Designing a minibinder against CheW

An isoleucine on one strand of CheW, a bacterial chemotaxis protein, lay where two helices of the starting binder met the target. Other hydrophobic side chains surrounded it, with arginines at the rim of the site.

The target sequence was: MESKNKDPEQEGAVSEPMLQVVSFELGKEVFAVDILRVQEIIRMMEITEVPNAPEFVEGVISLRGKVIPVVDLRKRFHIPVKEHNPQERIIVVKISDKPLGVIVDSVLEVLRFLKDEIEPTPAVFNHMDSQCFAGVAKAKDRLLIILDETKILSDSEQRRL

The 63-residue binder started as: QSLFDKFKDVFKKAYDEALENGIDPSEFFSFFFNSLDDEEWELYQSLSPEEKEEFFEFMIQFL

Computed backbone of the complex, before any changes:
Amino acid sequence: MESKNKDPEQEGAVSEPMLQVVSFELGKEVFAVDILRVQEIIRMMEITEVPNAPEFVEGVISLRGKVIPVVDLRKRFHIPVKEHNPQERIIVVKISDKPLGVIVDSVLEVLRFLKDEIEPTPAVFNHMDSQCFAGVAKAKDRLLIILDETKILSDSEQRRL
Amino acid sequence: QSLFDKFKDVFKKAYDEALENGIDPSEFFSFFFNSLDDEEWELYQSLSPEEKEEFFEFMIQFL
């Protein structure tokens, strides 16, 4: 695949990164989200539980006066939650102008991919509710799962939060 | 001066520029990484995995 070859004439419009992502861990898996969708990354803070929310919805936090729902992506994707993990972070993503906090096991790095480096999600990931996955990419011999943040909550769940 | 310290200086300069230009705080994270020139991006890529994780913590303290 010549997309990784340094042929500047074929990549003449590549002055813009095609996709820049923030990568993070959930258990042993590496996920990523489009950096344009990331508002900020914060430390864990006290979460106020919300009655009758789905199990993966941990509750809400107050961030600079705004009430923001928080979901646990480990629970959303059926990945065991580690006990006593000081590397846990909340990534605040923007979904249709509304912030959503997502709990992750750790935040790793920013990566850049060309569009042709993104492949369809393999069927092996169907057990993880893969409709939330926009595709996969390789970095440093690791597979990254590109998250479609707009699909973390169903339409009905978004309307109730 | 370590490579990590050099990259922190890149961030501090970008933060000052963002404040001067009125960049919305909710957009600064993407603004910073989208604003890196080739040399600055290569400096970032030269950091160890541990330093990249520490860099996120450094940004958290600033923002």

Nothing was measured in the lab: every structure was computed, and every effect was judged from the predicted interface. Each mutant was made from the best design so far, called the parent sequence, and compared with it. Mutations always refer to the binder.

1. S26Y scored about level with the parent sequence. On helix 2, the serine had rested against target Q39, whereas the tyrosine reached target R64, and binder S30 lost touch with target L36. The larger side chain seemed only to trade one contact for another, and it was not kept.

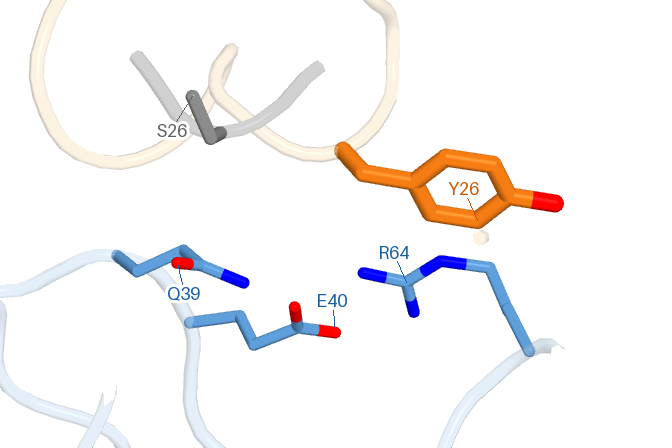
S26Y near target Q39, E40 and R64, with the old side chain in gray, the new one in orange and target residues in blue. Each close-up shows one of several predicted models, with close polar atoms joined by dashes; the text counts only contacts that most of the models share.

2. S26D with S30P came out ahead in the prediction. The aspartate hydrogen-bonded to target Q39 and formed a salt bridge with target R64, despite the like charge of target E40 nearby. The proline, also on helix 2, lay against target I35 and L36 as the serine had. The new polar contacts offered a plausible explanation, but neither mutation was tested alone. Both entered the parent sequence.

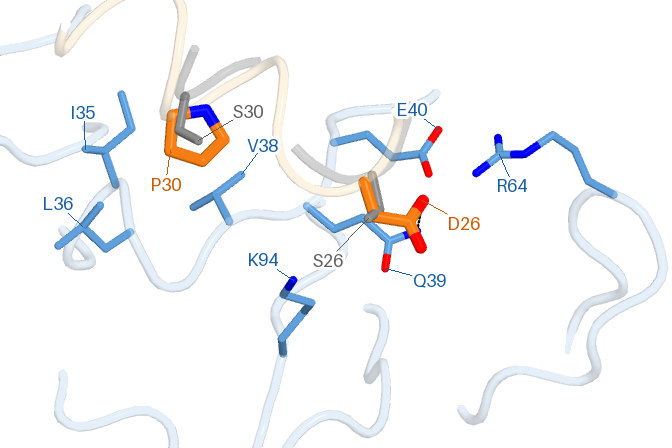
S26D and S30P with target I35, L36, Q39, E40 and R64.

3. Combining L36M, Y44Q and F56N put the mutant far behind in the prediction. Binder F56, on helix 4, had covered target I41, V107, L108 and E109; asparagine offered only a hydrogen bond to the L108 backbone. On helix 3, Q44 kept the tyrosine's bond to the target V110 backbone but not its packing, while loop residue 36 lost a marginal contact with target R112. Hydrogen bonds from binder F33 and N34 also disappeared, though binder D38 gained a salt bridge to R112. Removing two aromatic rings from a hydrophobic surface probably cost the most.

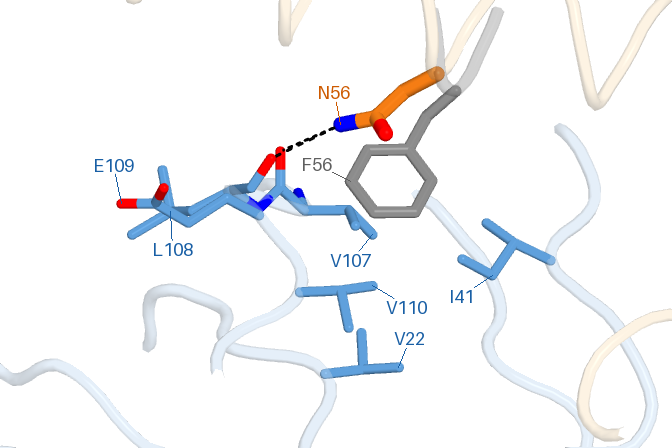
F56N with target I41, V107, L108, E109 and V110.

4. F29L plus Y44K scored far below the parent sequence. Binder F29, on helix 2, had nestled among target V22, I35, V38 and I41, and Y44 had held target V110. The mutant could not be placed reliably, so its contacts were unknown. A smaller side chain in the hydrophobic patch, a charge beside V110, or both could have been responsible.

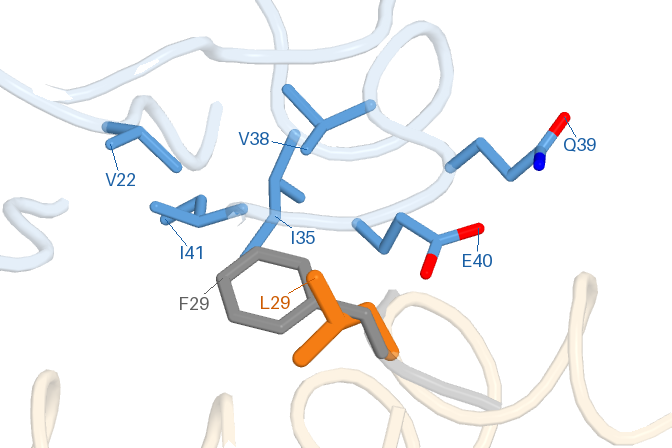
F29L laid onto the parent's pose, near target V22, I35, V38 and I41.

5. The prediction left W41V with E57Y far behind. The tryptophan on helix 3 had spanned target V110, L111 and R112, and the glutamate on helix 4 had paired with target R43 and R89. Again no trustworthy arrangement emerged. The mutant had given up both a broad ring and a complementary charge, and their effects could not be separated here.

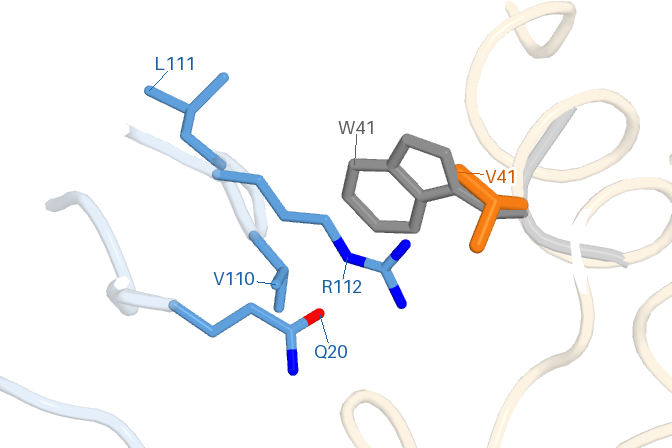
W41V laid onto the parent's pose, near target V110, L111 and R112.

6. L63N scored above the parent sequence. The leucine at the binder's C-terminus had made no lasting contact, but the asparagine hydrogen-bonded to the backbone of target I41. An amide suits an exposed strand backbone, and this one probably helped anchor the end of the chain. The mutation was carried forward.

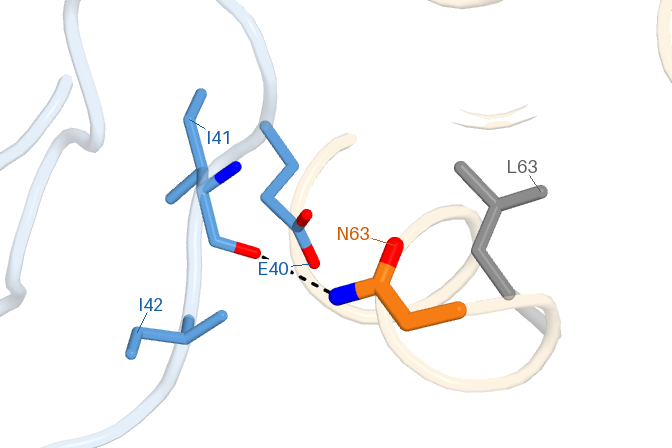
L63N beside target E40, I41 and I42.

7. Together, D26V, N34R and E57Q came out behind. V26 still touched target Q39 and R64, but could not keep the hydrogen bond to Q39 or the salt bridges to R64 and K66. On helix 2, R34 leaned on target L36 instead of bonding to target Q20. Q57 hydrogen-bonded to target R89 in place of the salt bridges with R43 and R89. Binder P30 and F56 also lost some packing. Weaker polar pairing along a basic rim was a likely cause, though no single mutation could be blamed.

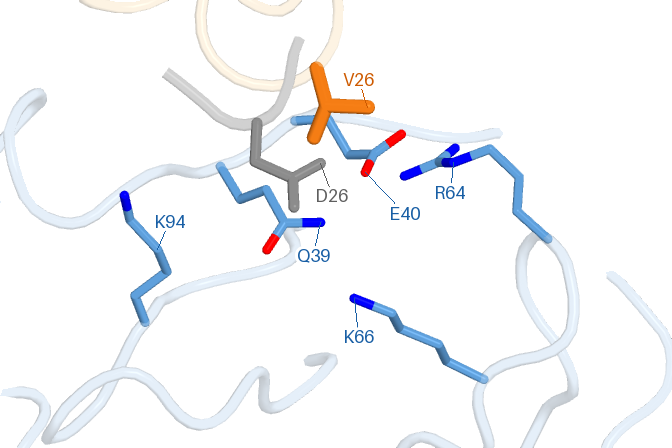
D26V with target Q39, E40, R64 and K66.

8. D38Q made no real difference to the prediction. Neither side chain at this helix 3 position had a persistent target contact, which fitted the indifference to its charge. The parent sequence stayed as it was.

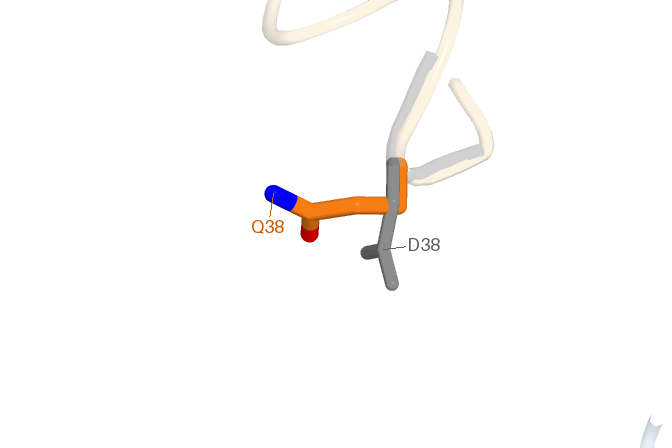
D38Q, with no target residue close enough to be drawn.

9. On its own, W41V scored far below the parent sequence. Valine still touched target R112 but no longer reached V110 or L111. This isolated one of the mutations in mutant 5 and showed that it sufficed for a large predicted loss, presumably because a short, branched side chain could not cover the strand as the indole ring had.

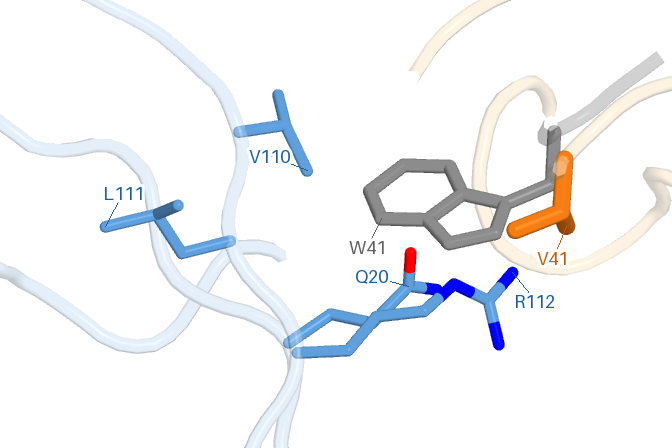
W41V with target V110, L111 and R112.

10. F56Y paired with E57D fell behind in the prediction. The tyrosine stayed against target I41, V107 and L108 and hydrogen-bonded to the L108 backbone, but lost the phenylalanine's contacts with E109 and V110. The aspartate preserved the salt bridges to target R43 and R89. Suspicion therefore fell on the added hydroxyl, which may have shifted the ring.

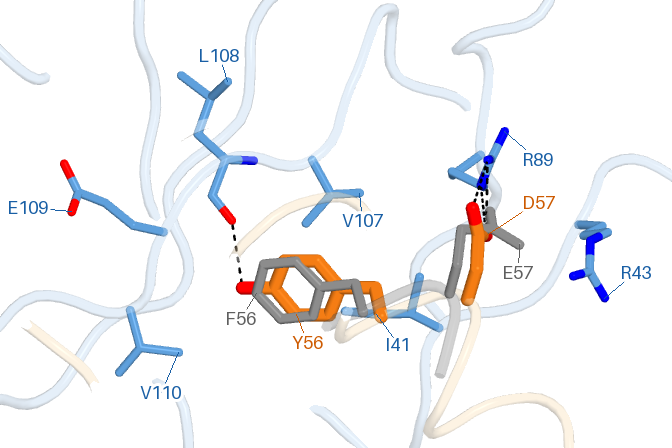
F56Y and E57D with target I41, R43, R89 and V107 through V110.

11. The mutant carrying E27K, E53G and I60V scored below its parent. Reversing the charge at 27, on helix 2, removed a salt bridge with target K94. On helix 4, I60 had lain across target I41, I42 and R43, and the shorter valine reached only R43. E53 had merely grazed the target, but glycine can destabilize a helix. Any of these could have contributed.

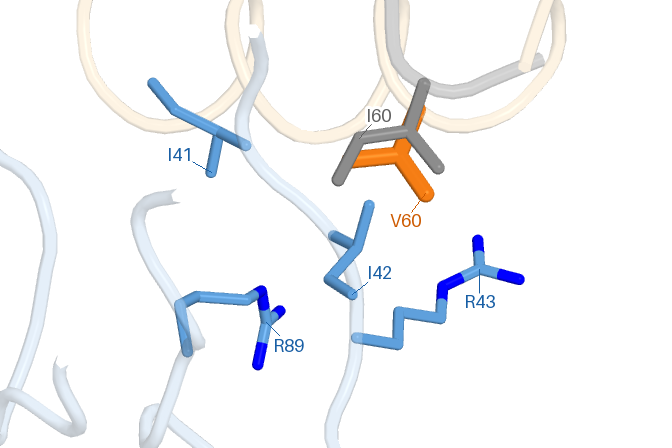
I60V with target I41, I42, R43 and R89.

12. F29K and N63I together came out far behind. The lysine made no lasting contact with the hydrophobic patch that F29 had filled, and the isoleucine could not supply the asparagine's bond to the target I41 backbone. Binder D26 also lost its hold on target Q39. Burying a charge among valines and isoleucines is costly, so F29K was the likelier main cause, though a useful hydrogen bond had gone too.

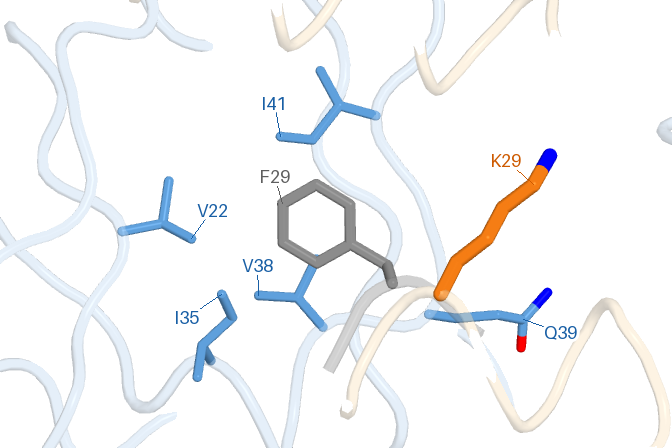
F29K with target V22, I35, V38 and I41.

13. With D26N, F29K and I60L, the mutant landed far below the parent sequence. K29 again failed to engage the patch. N26 hydrogen-bonded to target R64 but lost the salt bridges and the Q39 contact, and L60 kept target I41 and I42 but not R43. Contacts shifted at binder P30, F33, N34 and F56 as well. The large loss shared with mutant 12 pointed toward F29K without isolating it.

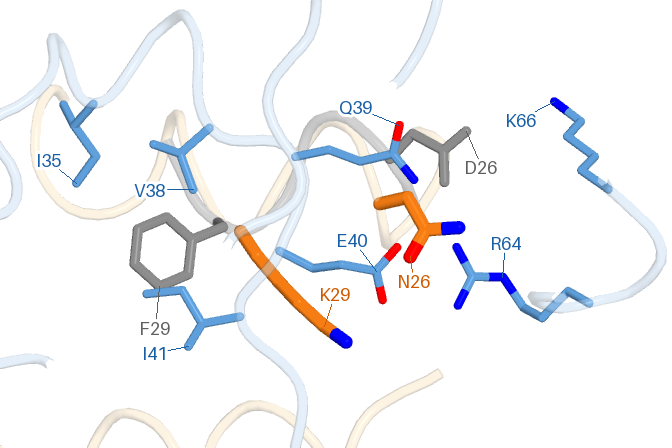
D26N and F29K with target I35, V38, Q39, I41, R64 and K66.

14. E27R, F33R and E53S left the mutant far behind in the prediction. Binder F33, on helix 2, had sat against target I35 and V110, with backbone hydrogen bonds to Q20 and R112. E27 had paired with target K94, and E53 had only brushed the surface. The mutant's placement was too uncertain to read contacts from. Arginines near K94 and R112 could have been repelled, and the ring's hydrophobic packing may have been missed.

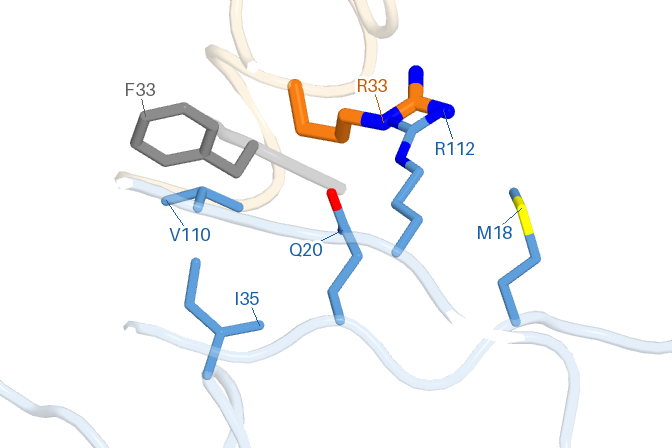
F33R laid onto the parent's pose, near target Q20, I35, V110 and R112.

15. F29L, W41L and Y44N, made together, scored far below the parent sequence. L29 touched target E40 and I41 rather than filling the patch, L41 retained only target R112, and N44 scarcely reached target V110. Binder F56 lost packing too. New polar contacts, including a salt bridge from binder E53 to target R89, did not compensate. Leucine's hydrophobicity may not have been enough without an aromatic ring's size and shape.

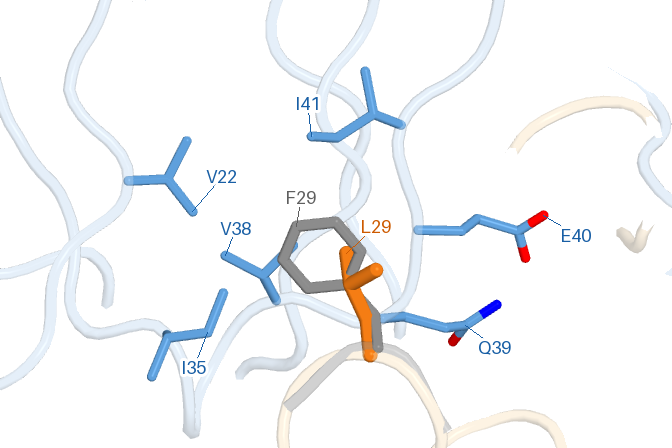
F29L with target V22, I35, V38, E40 and I41.

16. E53L with E57D finished roughly even with the parent sequence. Like the glutamate before it, L53 only skimmed target Q87, V107 and L108. D57 kept the salt bridge to target R89 but not to R43. The shorter acid appeared to be tolerated, and neither mutation was adopted from this mutant.

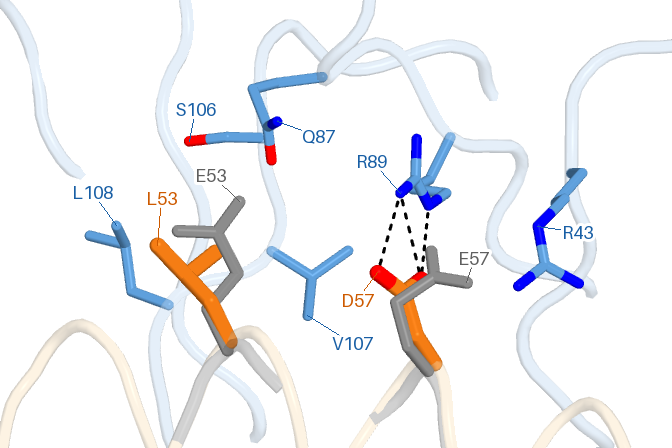
E53L and E57D with target R43, Q87, R89, V107 and L108.

17. F56Y alone came out far behind. The tyrosine kept target I41, V107 and E109 and hydrogen-bonded to the V110 backbone, but no longer packed against L108 or V110. As in mutant 10, the ring apparently sat less well once it carried a hydroxyl. The contacts did not explain why the loss was larger without E57D.

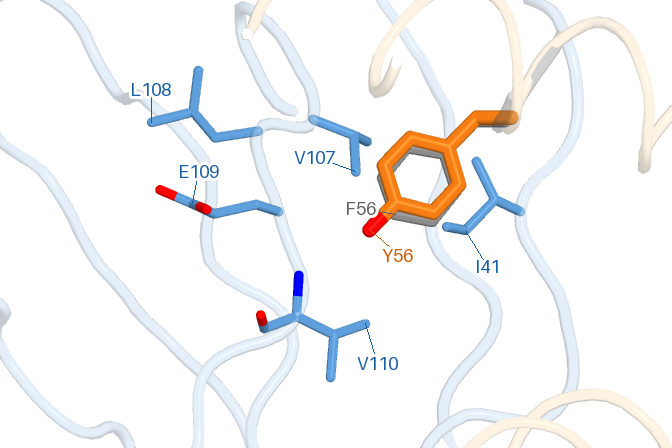
F56Y with target I41, V107, L108, E109 and V110.

18. The combination of F33Y, N34Y and E57D scored above the parent sequence. Y33 preserved the phenylalanine's contacts, and D57 paired with target R43 and R89. Y34 exchanged a hydrogen bond to target Q20 for packing across Q20, I35 and L36, while binder E53 settled against target L108. The broader cover from Y34 was the most visible gain, but it was never tested alone. All three mutations were carried forward.

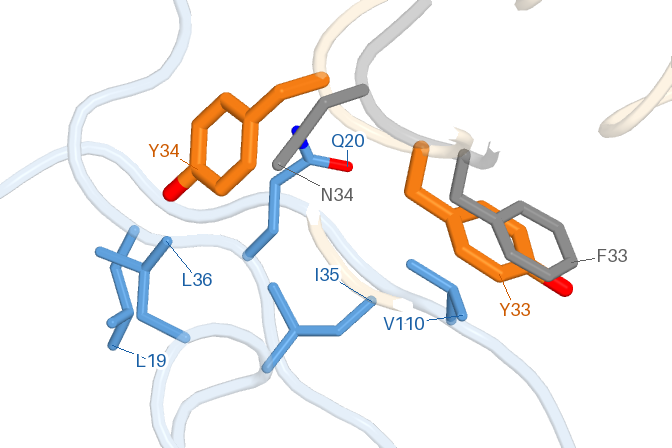
F33Y and N34Y with target Q20, I35, L36 and V110.

19. D26N with Q45L left the prediction essentially unchanged. N26 replaced the salt bridge to target R64 with hydrogen bonds to Q39 and R64, and no longer set a like charge beside target E40. Position 45, on helix 3, stayed clear of the target, and binder W41 lost contact with target L111. A neutral hydrogen-bonding residue thus seemed adequate at 26. The parent sequence was retained.

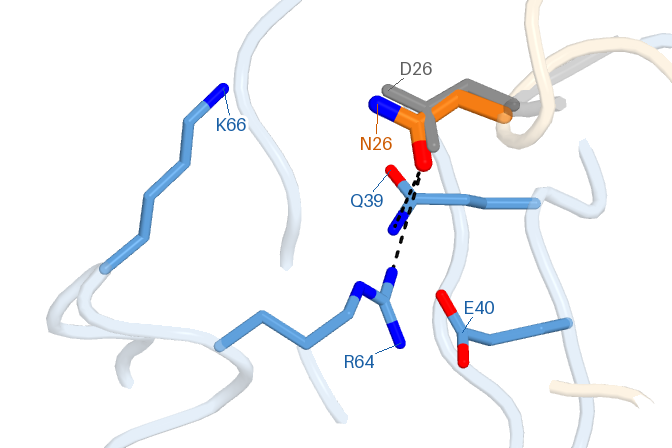
D26N with target Q39, E40, R64 and K66.

The best design was mutant 18, which carried S26D, S30P, F33Y, N34Y, E57D and L63N. It scored far above the starting binder, and its interface was predicted with confidence.

Its sequence was: QSLFDKFKDVFKKAYDEALENGIDPDEFFPFFYYSLDDEEWELYQSLSPEEKEEFFDFMIQFN

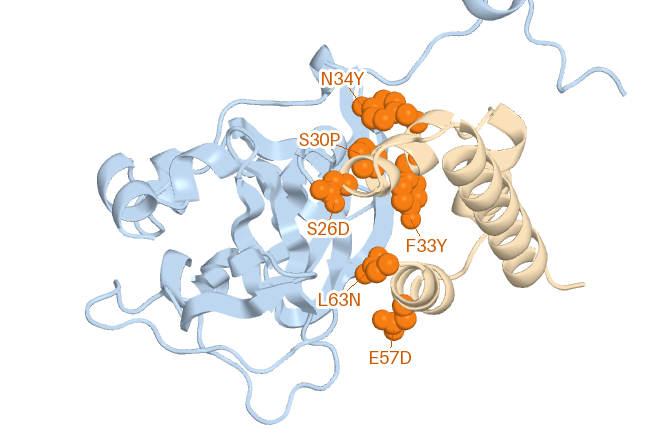
The final complex, with the target in pale blue, the binder in pale orange and side chains that differ from the start as orange spheres.

Overall, the predictions favored a binder that laid large aromatic side chains over CheW's hydrophobic surface. The clearest cases were W41, across target V110 to R112, and F56, over target I41 and V107 to V110, since a single mutation at either caused a large loss. Evidence from combined mutations also supported F29 in the patch of target V22, I35, V38 and I41, phenylalanine or tyrosine at 33, Y34 over target I35 and L36, Y44 on target V110, and I60 along target I41 to R43.

Around that core, the predictions favored polar partners: asparagine at 63 for the target I41 backbone, an acid at 57 for target R43 and R89, aspartate or asparagine at 26 for target Q39 and R64, and possibly E27 for target K94. Binder positions 38, 45 and 53 tolerated some change. The predictions argued against shrinking the core rings, adding a hydroxyl at 56, and placing positive charges in the hydrophobic patch or beside the target's basic residues.